Student: The target is a response regulator receiver domain-containing protein from Pseudoduganella: MTLPLPRILVVDDNRDAADILAELLTLHGMTARAVYGGAEAIAFAALYEPHLVLLDLGMPEVDGYAVARALRSQPGNQPYIVALTAWDDVATQVRVREAGFNRHVAKPSSLPAILRIIGEHAKVAPDGARAEEPAAPPGGQPPVAG

The starting design, our first reference, is a 66-residue minibinder: SRRERRREEREREERMRLIEEYYTFGQRRSAAEERGGEDAALALSPEELEYMARALARIKRMLRAR

This is the structural model for those sequences.
């Protein structure tokens, strides 16, 4: 059986932050793409079909909760949506869950914490040990012509 | 060559460390901005902000060279 590589979507209006996180995830063996706004995230998610979305709630001109609700209303693929926010109080936890996020992570967050969440949900293949799809038919190999 | 492959691996590892370090500072800056400066432990010093800017410029040069 072959496990697909996780497709990660990073949403953050700070372009450098988004690009660096996407690059960092790519260096760790994932497929990652960055978008820089709510409308862009909604439109691109329908095409990209991410397994997991890292959505920054600190975007001052974008209501990230509304973005999450919009992603949840799309037909088809339902990604695991992780909120990134500096707030970790009970009110935030309730608001995040009610908007359809699966989880939130308090900023500042470490890279190992992000990678752990991805690994728990997106089924990242082990480094250098990607399972190959068996293609062996029953009955063995053809004989070697003598 | 084996020497060339080892150099390439060291450069790749150095690039990864630099990008991760930038990410770590960026997370502190992002949190501080979101909280409106209410948590002094998140604040970056002028020296740290300058380092972030230099690191980013270096990372962008590295990524363009690929």
């Amino acid at each position: 059986m072959t496990l697909p590589l996780p497709r990660i979507l990073v949403v953050d209006d700070n372009r450098d932050a988004a690009d660096i996180l996407a690059e960092l995830l790519t260096l760790h063996g994932m497929t990652a793409r960055a978008v820089y706004g709510g409308a862009e995230a909604i439109a691109f998610a329908a095409l990209y079909e991410p397994h997991l979305v890292l959505l920054d709630l600190g975007m001052p001109e974008v209501d990230g909760y509304a973005v999450a609700r919009a992603l949840r209303s799309q037909p088809g693929n339902q990604p695991y949506i992780v909120a990134l926010t500096a707030w970790d109080d009970v009110a935030t936890q309730v608001r995040v869950r009610e908007a359809g996020f699966n989880r939130h992570v308090a900023k500042p967050s470490s890279l190992p914490a992000i990678l752990r969440i991805i690994g728990e949900h997106a089924k990242v293949a082990p480094d250098g040990a990607r399972a190959e799809e068996p293609a062996a038919p029953p009955g063995g190999q053809p004989p070697v012509a003598g | 060559s084996r020497r060339e492959r080892r150099r390439e691996e060291r450069e790749r590892e150095e690039r990864m460390r630099l990008i991760e370090e930038y990410y770590t500072f960026g997370q502190r800056r992002s949190a501080a901005e979101e909280r409106g400066g209410e948590d002094a432990a998140l604040a970056l010093s002028p020296e740290e902000l300058e380092y972030m800017a230099r690191a980013l410029a270096r990372i962008k040069r590295m990524l363009r060279a690929r």

Where do they meet?

Tutor: The binder's first helix runs from target Leu27 and His28, across a hydrophobic patch around Leu21, Leu24 and Leu111, to loops bearing Lys107, Ala86 and Trp87. Its second helix meets target Asp16, Ile20 and Glu23. All structures and binding outcomes here are computed, not measured.

Student: Binder Tyr23 lies on that patch and hydrogen-bonds to target Ser109; Ala31 touches target Lys107. Weaker or stronger: the binder with phenylalanine in place of Tyr23 and valine in place of Ala31?

Tutor: Much weaker, by prediction. Phenylalanine reaches target Ile114 but loses the hydrogen bonds, while valine adds target Ala86 and Pro108. Binder Glu34 loses target Thr85, so valine may crowd the loops, though neither mutation is isolated.

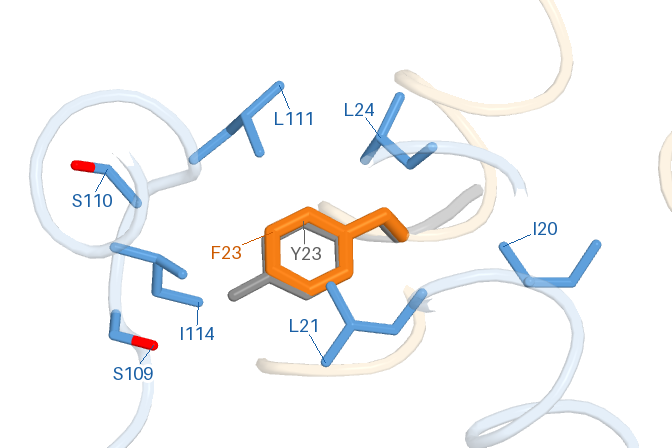
Phenylalanine in place of Tyr23 near target Leu21 and Ser109, with the old side chain gray, the new orange and target residues blue. These views use one predicted model apiece and draw its polar contacts as dashes; some don't hold up in repeat predictions, and the text doesn't count them.

Student: Tyr22 touches target Ile20, and Arg35 meets target Ala86 and Trp87. Does tryptophan in place of Tyr22, with lysine in place of Arg35, reduce affinity?

Tutor: No, it raises predicted affinity, and this variant becomes the reference. Tryptophan spreads over target Asp16, Ala17 and Ile20; lysine keeps the packing but drops a hydrogen bond to target Ala86. The broader ring may help, but its share is unknown.

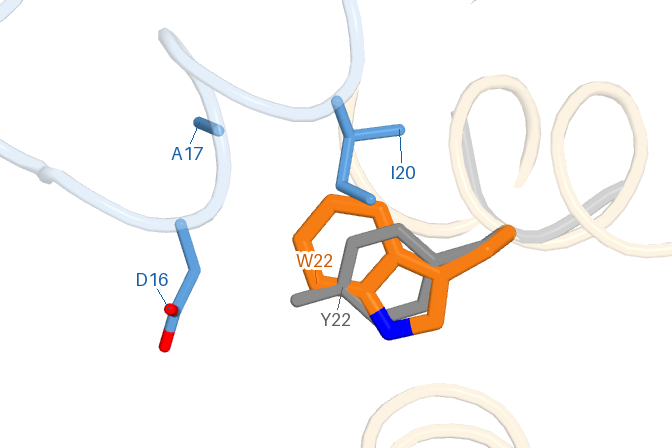
Tryptophan in place of Tyr22 beside target Asp16, Ala17 and Ile20.

Student: Gln27 hydrogen-bonds to target Ser109, Ile19 and Leu63 touch target Leu24 and Glu23 respectively, and Arg15 has no steady partner. Classify the effect of lysine in place of Arg15, valine in place of Ile19, arginine in place of Gln27 and methionine in place of Leu63.

Tutor: Predicted binding is greatly decreased. Lys15 gains a salt bridge to target Glu23, but binder positions 23 and 27 both lose their bonds to target Ser109. Leaving that loop's backbone unpartnered is plausibly costly.

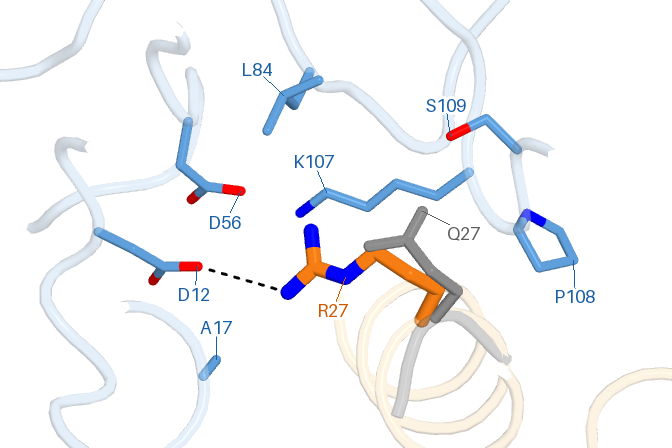
Arginine in place of Gln27 near target Pro108 and Ser109.

Student: Arg29 grazes target Asn14, Lys35 meets target Ala86 and Trp87, Leu42 touches target Pro108, and Lys60 pairs with target Asp16. Explain what happens with tyrosine in place of Arg29, proline in place of Lys35, isoleucine in place of Leu42 and histidine in place of Lys60.

Tutor: Modelled binding is severely impaired, and the binder cannot be placed reliably. Proline may disrupt the helix, and histidine would probably weaken the salt bridge.

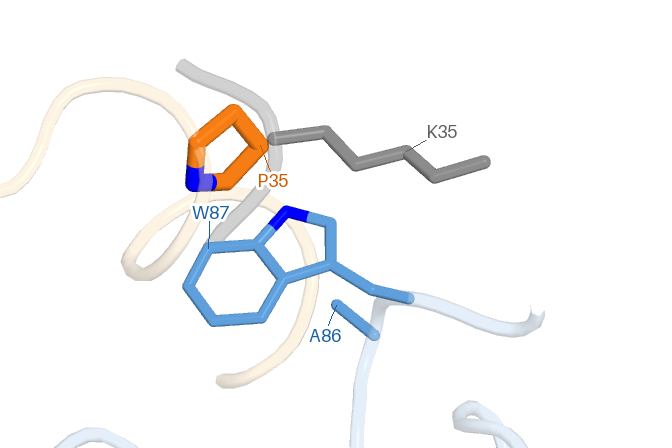
Proline in place of Lys35, with target Ala86 and Trp87.

Student: Glu11 and Arg15 lack steady partners, while Ile19 and Tyr23 share target Leu24. Weaker or stronger: asparagine in place of Glu11, leucine in place of Arg15, glycine in place of Ile19 and phenylalanine in place of Tyr23?

Tutor: Stronger, by prediction, and all four join the reference. Leu15 rests on target Leu27, Phe23 reaches target Ile114, and Asn11 and Gly19 make little or no contact. Hydrophobic packing may outweigh the lost bonds to target Ser109, whose backbone binder Gln27 still holds. This casts suspicion on the earlier Val31.

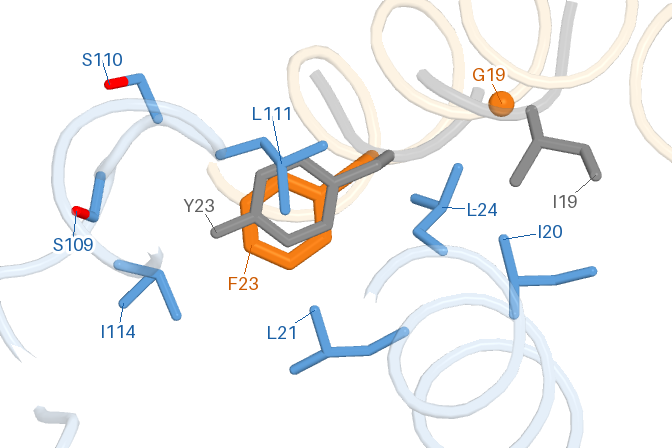
Phenylalanine in place of Tyr23 and glycine in place of Ile19 near target Leu24 and Ile114.

Student: Met16 lies against target Leu27 and His28, and Leu63 against target Glu23. Does histidine in place of Met16, with arginine in place of Leu63, reduce affinity?

Tutor: Yes, computed affinity falls sharply. His16 misses target His28, and Arg63 only brushes target Asp19 and Glu23. Both positions seem to give up useful packing.

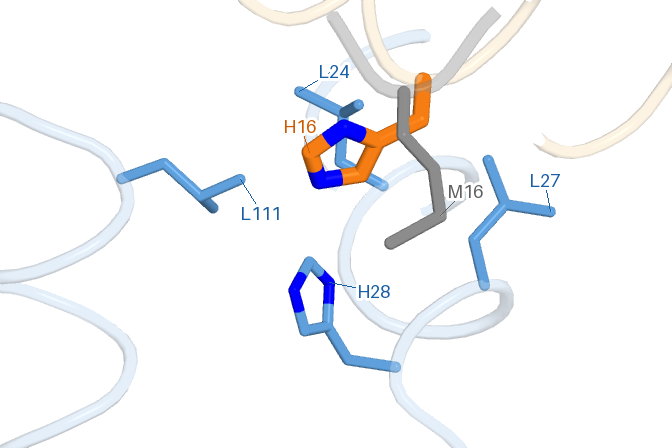
Histidine in place of Met16 near target Leu27 and His28.

Student: Gly19 skims target Ile20 and Leu24; Ser30 hydrogen-bonds to target Lys107. Classify isoleucine in place of Gly19 with tyrosine in place of Ser30.

Tutor: Expected binding is greatly decreased. Isoleucine adds packing, but Tyr30 trades target Lys107 for Asn14 and Ala17, and binder Glu34 loses target Gly58 and Trp87. Earlier references carry Ile19, so the bulky tyrosine is the likelier cause.

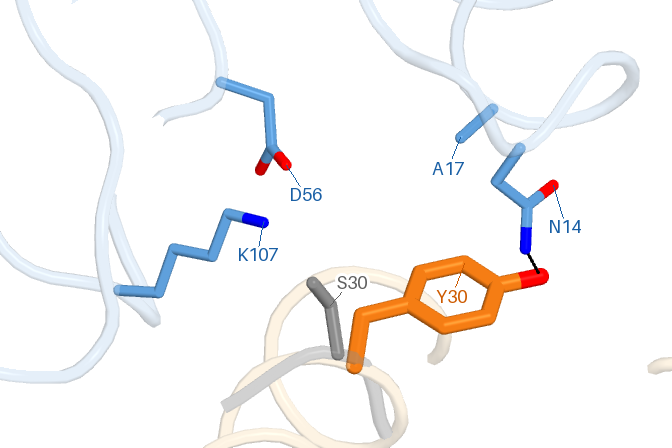
Tyrosine in place of Ser30 near target Asn14, Ala17 and Lys107.

Student: Glu20 touches target Leu111, and Ala31 target Lys107. Explain what lysine in place of Glu20 and arginine in place of Ala31 do.

Tutor: They strongly impair predicted binding. Lys20 keeps its contact, and Arg31 bonds to the backbone of target Lys107, but binder Leu42 leaves target Pro108. Bulk and positive charge beside the target's lysine may be unfavorable.

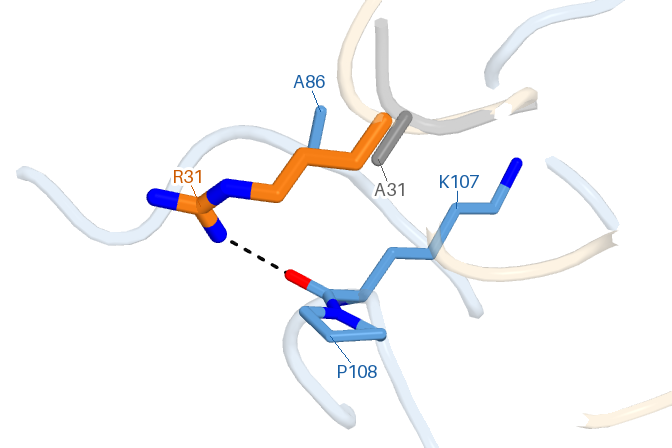
Arginine in place of Ala31 near target Ala86, Lys107 and Pro108.

Student: Ser30 and Glu34 both engage target Lys107, the glutamate through a salt bridge; it also hydrogen-bonds to target Thr85 and Ala86. Weaker or stronger: glutamate in place of Ser30 with arginine in place of Glu34?

Tutor: Far weaker in the model. Glu30 pairs with target Lys107 and Arg34 with target Asp56, but each also sits near like charge. That repulsion and the lost hydrogen bonds probably outweigh the new bridges.

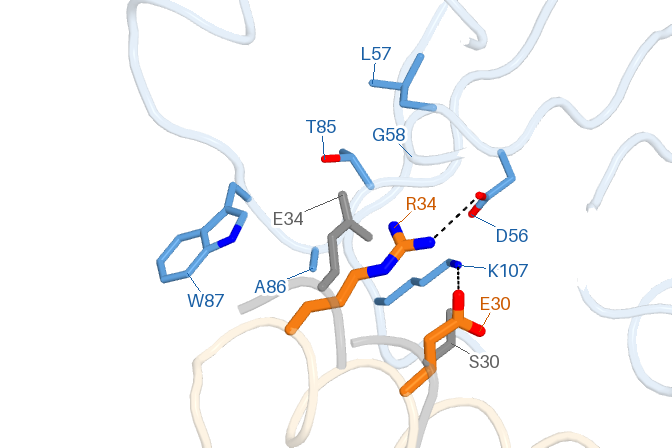
Arginine in place of Glu34 and glutamate in place of Ser30 near target Asp56 and Lys107.

Student: Met16 touches target Leu27 and His28, Glu20 target Leu111, and Ala31 and Glu34 target Lys107. Is affinity reduced by tyrosine in place of Met16, aspartate in place of Glu20, valine in place of Ala31 and serine in place of Glu34?

Tutor: Yes, predicted affinity drops steeply. Tyr16 and Asp20 gain hydrogen bonds to the target's backbone, but Ser34 hardly reaches the target. Losing the glutamate's network is a likely cause, and Val31 may contribute.

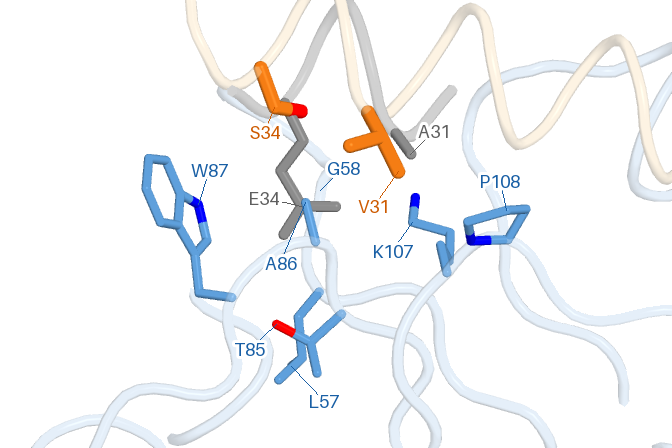
Serine in place of Glu34 and valine in place of Ala31 near target Ala86 and Lys107.

Student: Phe23 contacts target Leu21, Ser110, Leu111 and Ile114, while Glu34 holds target Thr85 and Lys107. Classify leucine in place of Phe23 with tyrosine in place of Glu34.

Tutor: Computed binding is greatly decreased. Leu23 shifts toward target Ala17 and Ile20, and Tyr34 holds only target Gly58. The missing salt bridge and hydrogen bonds are again suspects.

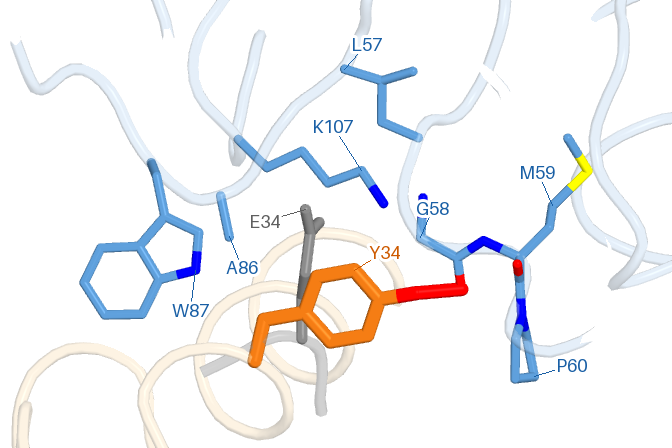
Tyrosine in place of Glu34 near target Gly58 and Lys107.

Student: With Phe23 on the hydrophobic patch and Leu63 on target Glu23, explain what histidine in place of Phe23 and isoleucine in place of Leu63 do.

Tutor: They leave predicted binding about unchanged, so the reference stays. Ile63 keeps its contact. His23 loses target Ile114 but bonds to the backbone of target Ser109, perhaps an even trade.

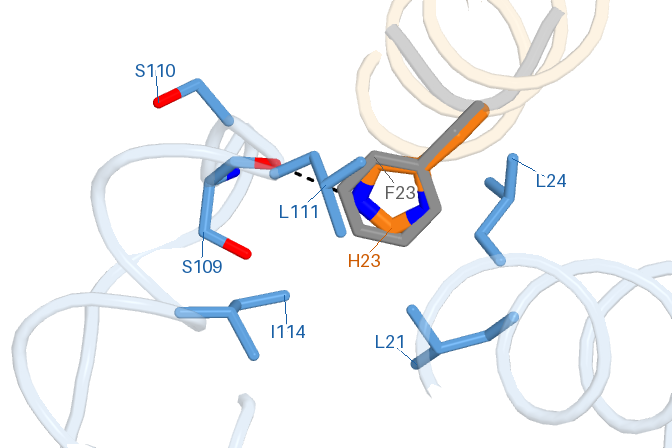
Histidine in place of Phe23 near target Ser109 and Ile114.

Student: Leu15 touches target Leu27, Glu20 target Leu111, and Ala31 and Glu34 target Lys107. Weaker or stronger: glutamine in place of Leu15, tyrosine in place of Glu20, isoleucine in place of Ala31 and asparagine in place of Glu34?

Tutor: Much weaker, by prediction, with no dependable arrangement to inspect. Crowding at binder position 31 and lost charge at 34 would fit earlier variants.

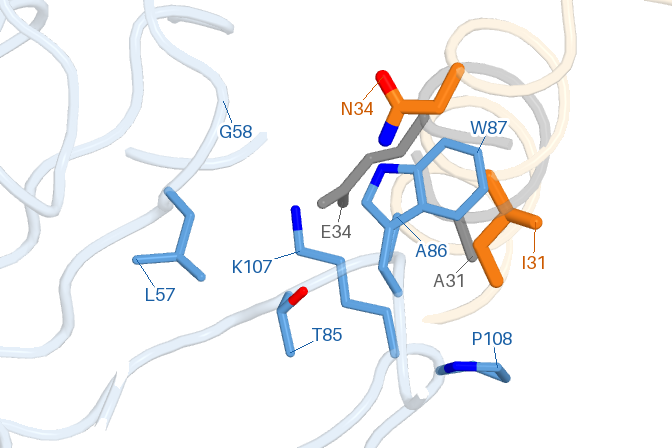
Asparagine in place of Glu34 and isoleucine in place of Ala31, with target Thr85 and Lys107.

Student: Trp22 covers target Asp16, Ala17 and Ile20, Lys35 meets target Ala86 and Trp87, and Glu50 and Tyr51 lack steady partners. Is affinity reduced by tyrosine in place of Trp22, arginine in place of Lys35, alanine in place of Glu50 and arginine in place of Tyr51?

Tutor: No, expected affinity stays about level, and the reference stands. Tyr22 loses target Ala17, Arg35 regains its bond to target Ala86, and the others stay unengaged. The contacts don't explain why undoing an earlier gain costs so little.

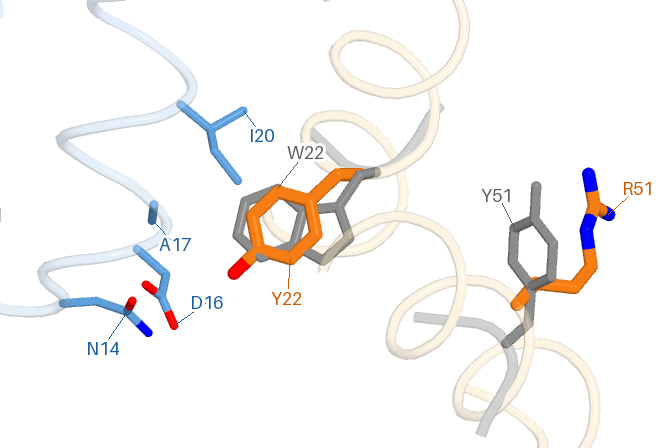
Tyrosine in place of Trp22 and arginine in place of Tyr51, with target Asp16, Ala17 and Ile20.

Student: Gly19 skims target Leu24, Glu20 touches target Leu111, Gln27 holds target Ser109, and Lys35 meets target Trp87. Classify asparagine in place of Gly19, lysine in place of Glu20, aspartate in place of Gln27 and arginine in place of Lys35.

Tutor: Modelled binding is greatly decreased, and the binder's placement is uncertain. Aspartate may be too short to reach target Ser109, and asparagine may suit the hydrophobic surface poorly.

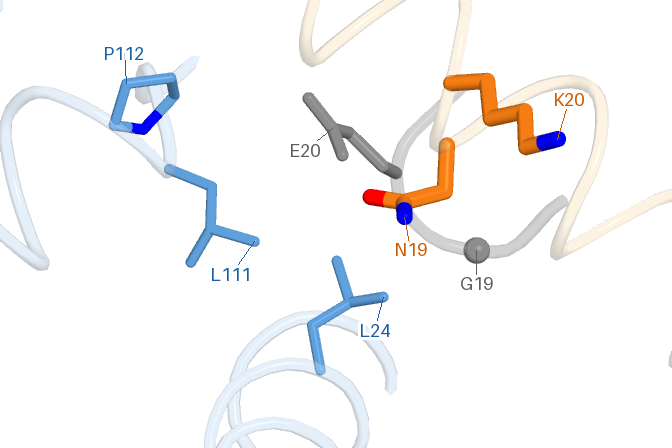
Asparagine in place of Gly19 and lysine in place of Glu20, with target Leu24 and Leu111.

Student: Glu20 rests on target Leu111, and Arg28 on target Pro108. Explain what alanine in place of Glu20 and asparagine in place of Arg28 do.

Tutor: They impair predicted binding. Both contacts persist, leaving the cause unclear; shorter side chains may simply cover less surface.

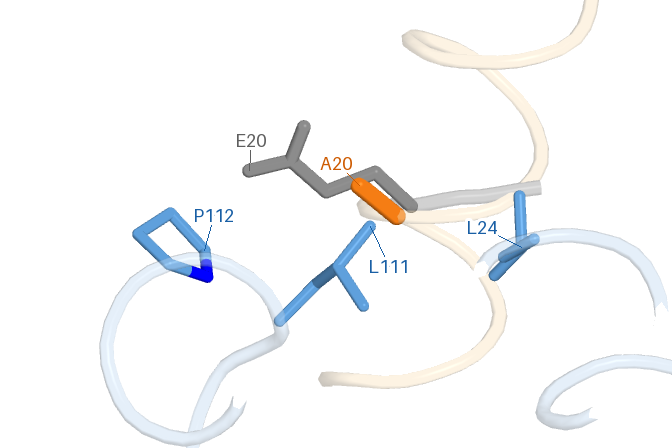
Alanine in place of Glu20 near target Leu111 and Pro112.

Student: Gly19 skims target Ile20 and Leu24; Ala43, in the binder's loop, has no steady partner. Weaker or stronger: glutamine in place of Gly19 with isoleucine in place of Ala43?

Tutor: Far weaker, as computed, with no trustworthy bound structure. A polar amide against hydrophobic residues may be costly, though isoleucine could also disturb the loop.

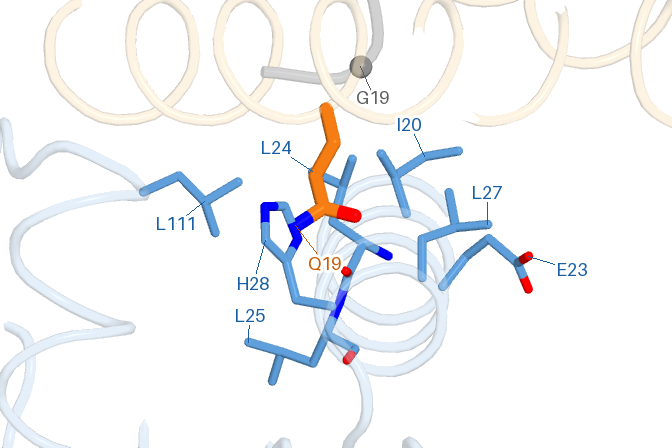
Glutamine in place of Gly19, overlaid on the reference's pose near target Ile20 and Leu24.

Student: Which design is best overall?

Tutor: The one carrying Asn11, Leu15, Gly19, Trp22, Phe23 and Lys35, which has a confidently modelled interface and is predicted to bind better than the start: SRRERRREERNREELMRLGEEWFTFGQRRSAAEEKGGEDAALALSPEELEYMARALARIKRMLRAR

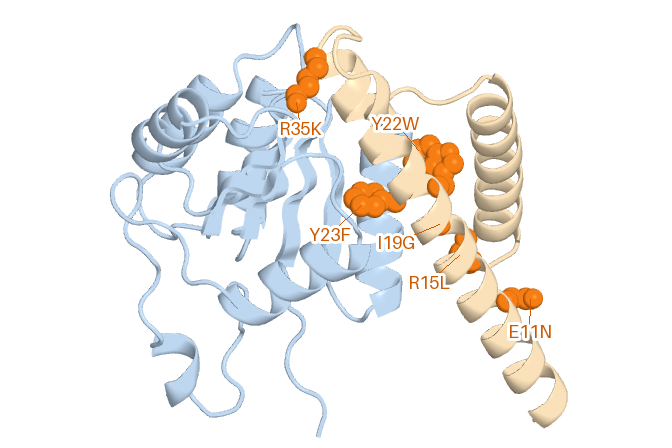
The final complex, with the target pale blue, the binder pale orange and side chains that differ from the start as orange spheres.

Student: What does this target want from a binder?

Tutor: The mutations come in groups, so individual roles are inferred. The predictions favor glutamate at binder position 34 to engage target Lys107, Thr85 and Ala86, with small Ser30 and Ala31 alongside and Gln27 bonding to the backbone of target Ser109. They favor aromatic rings at 22 and 23, over target Ile20 and Leu21, and hydrophobic Leu15 and Met16 against target Leu27. Long side chains at 20 and 28 appear worth keeping. They disfavor replacing Glu34, adding bulk at 30 or 31, polar amides at 19 and probably proline at 35, and suggest that a new salt bridge is a poor trade for an established hydrogen-bond network.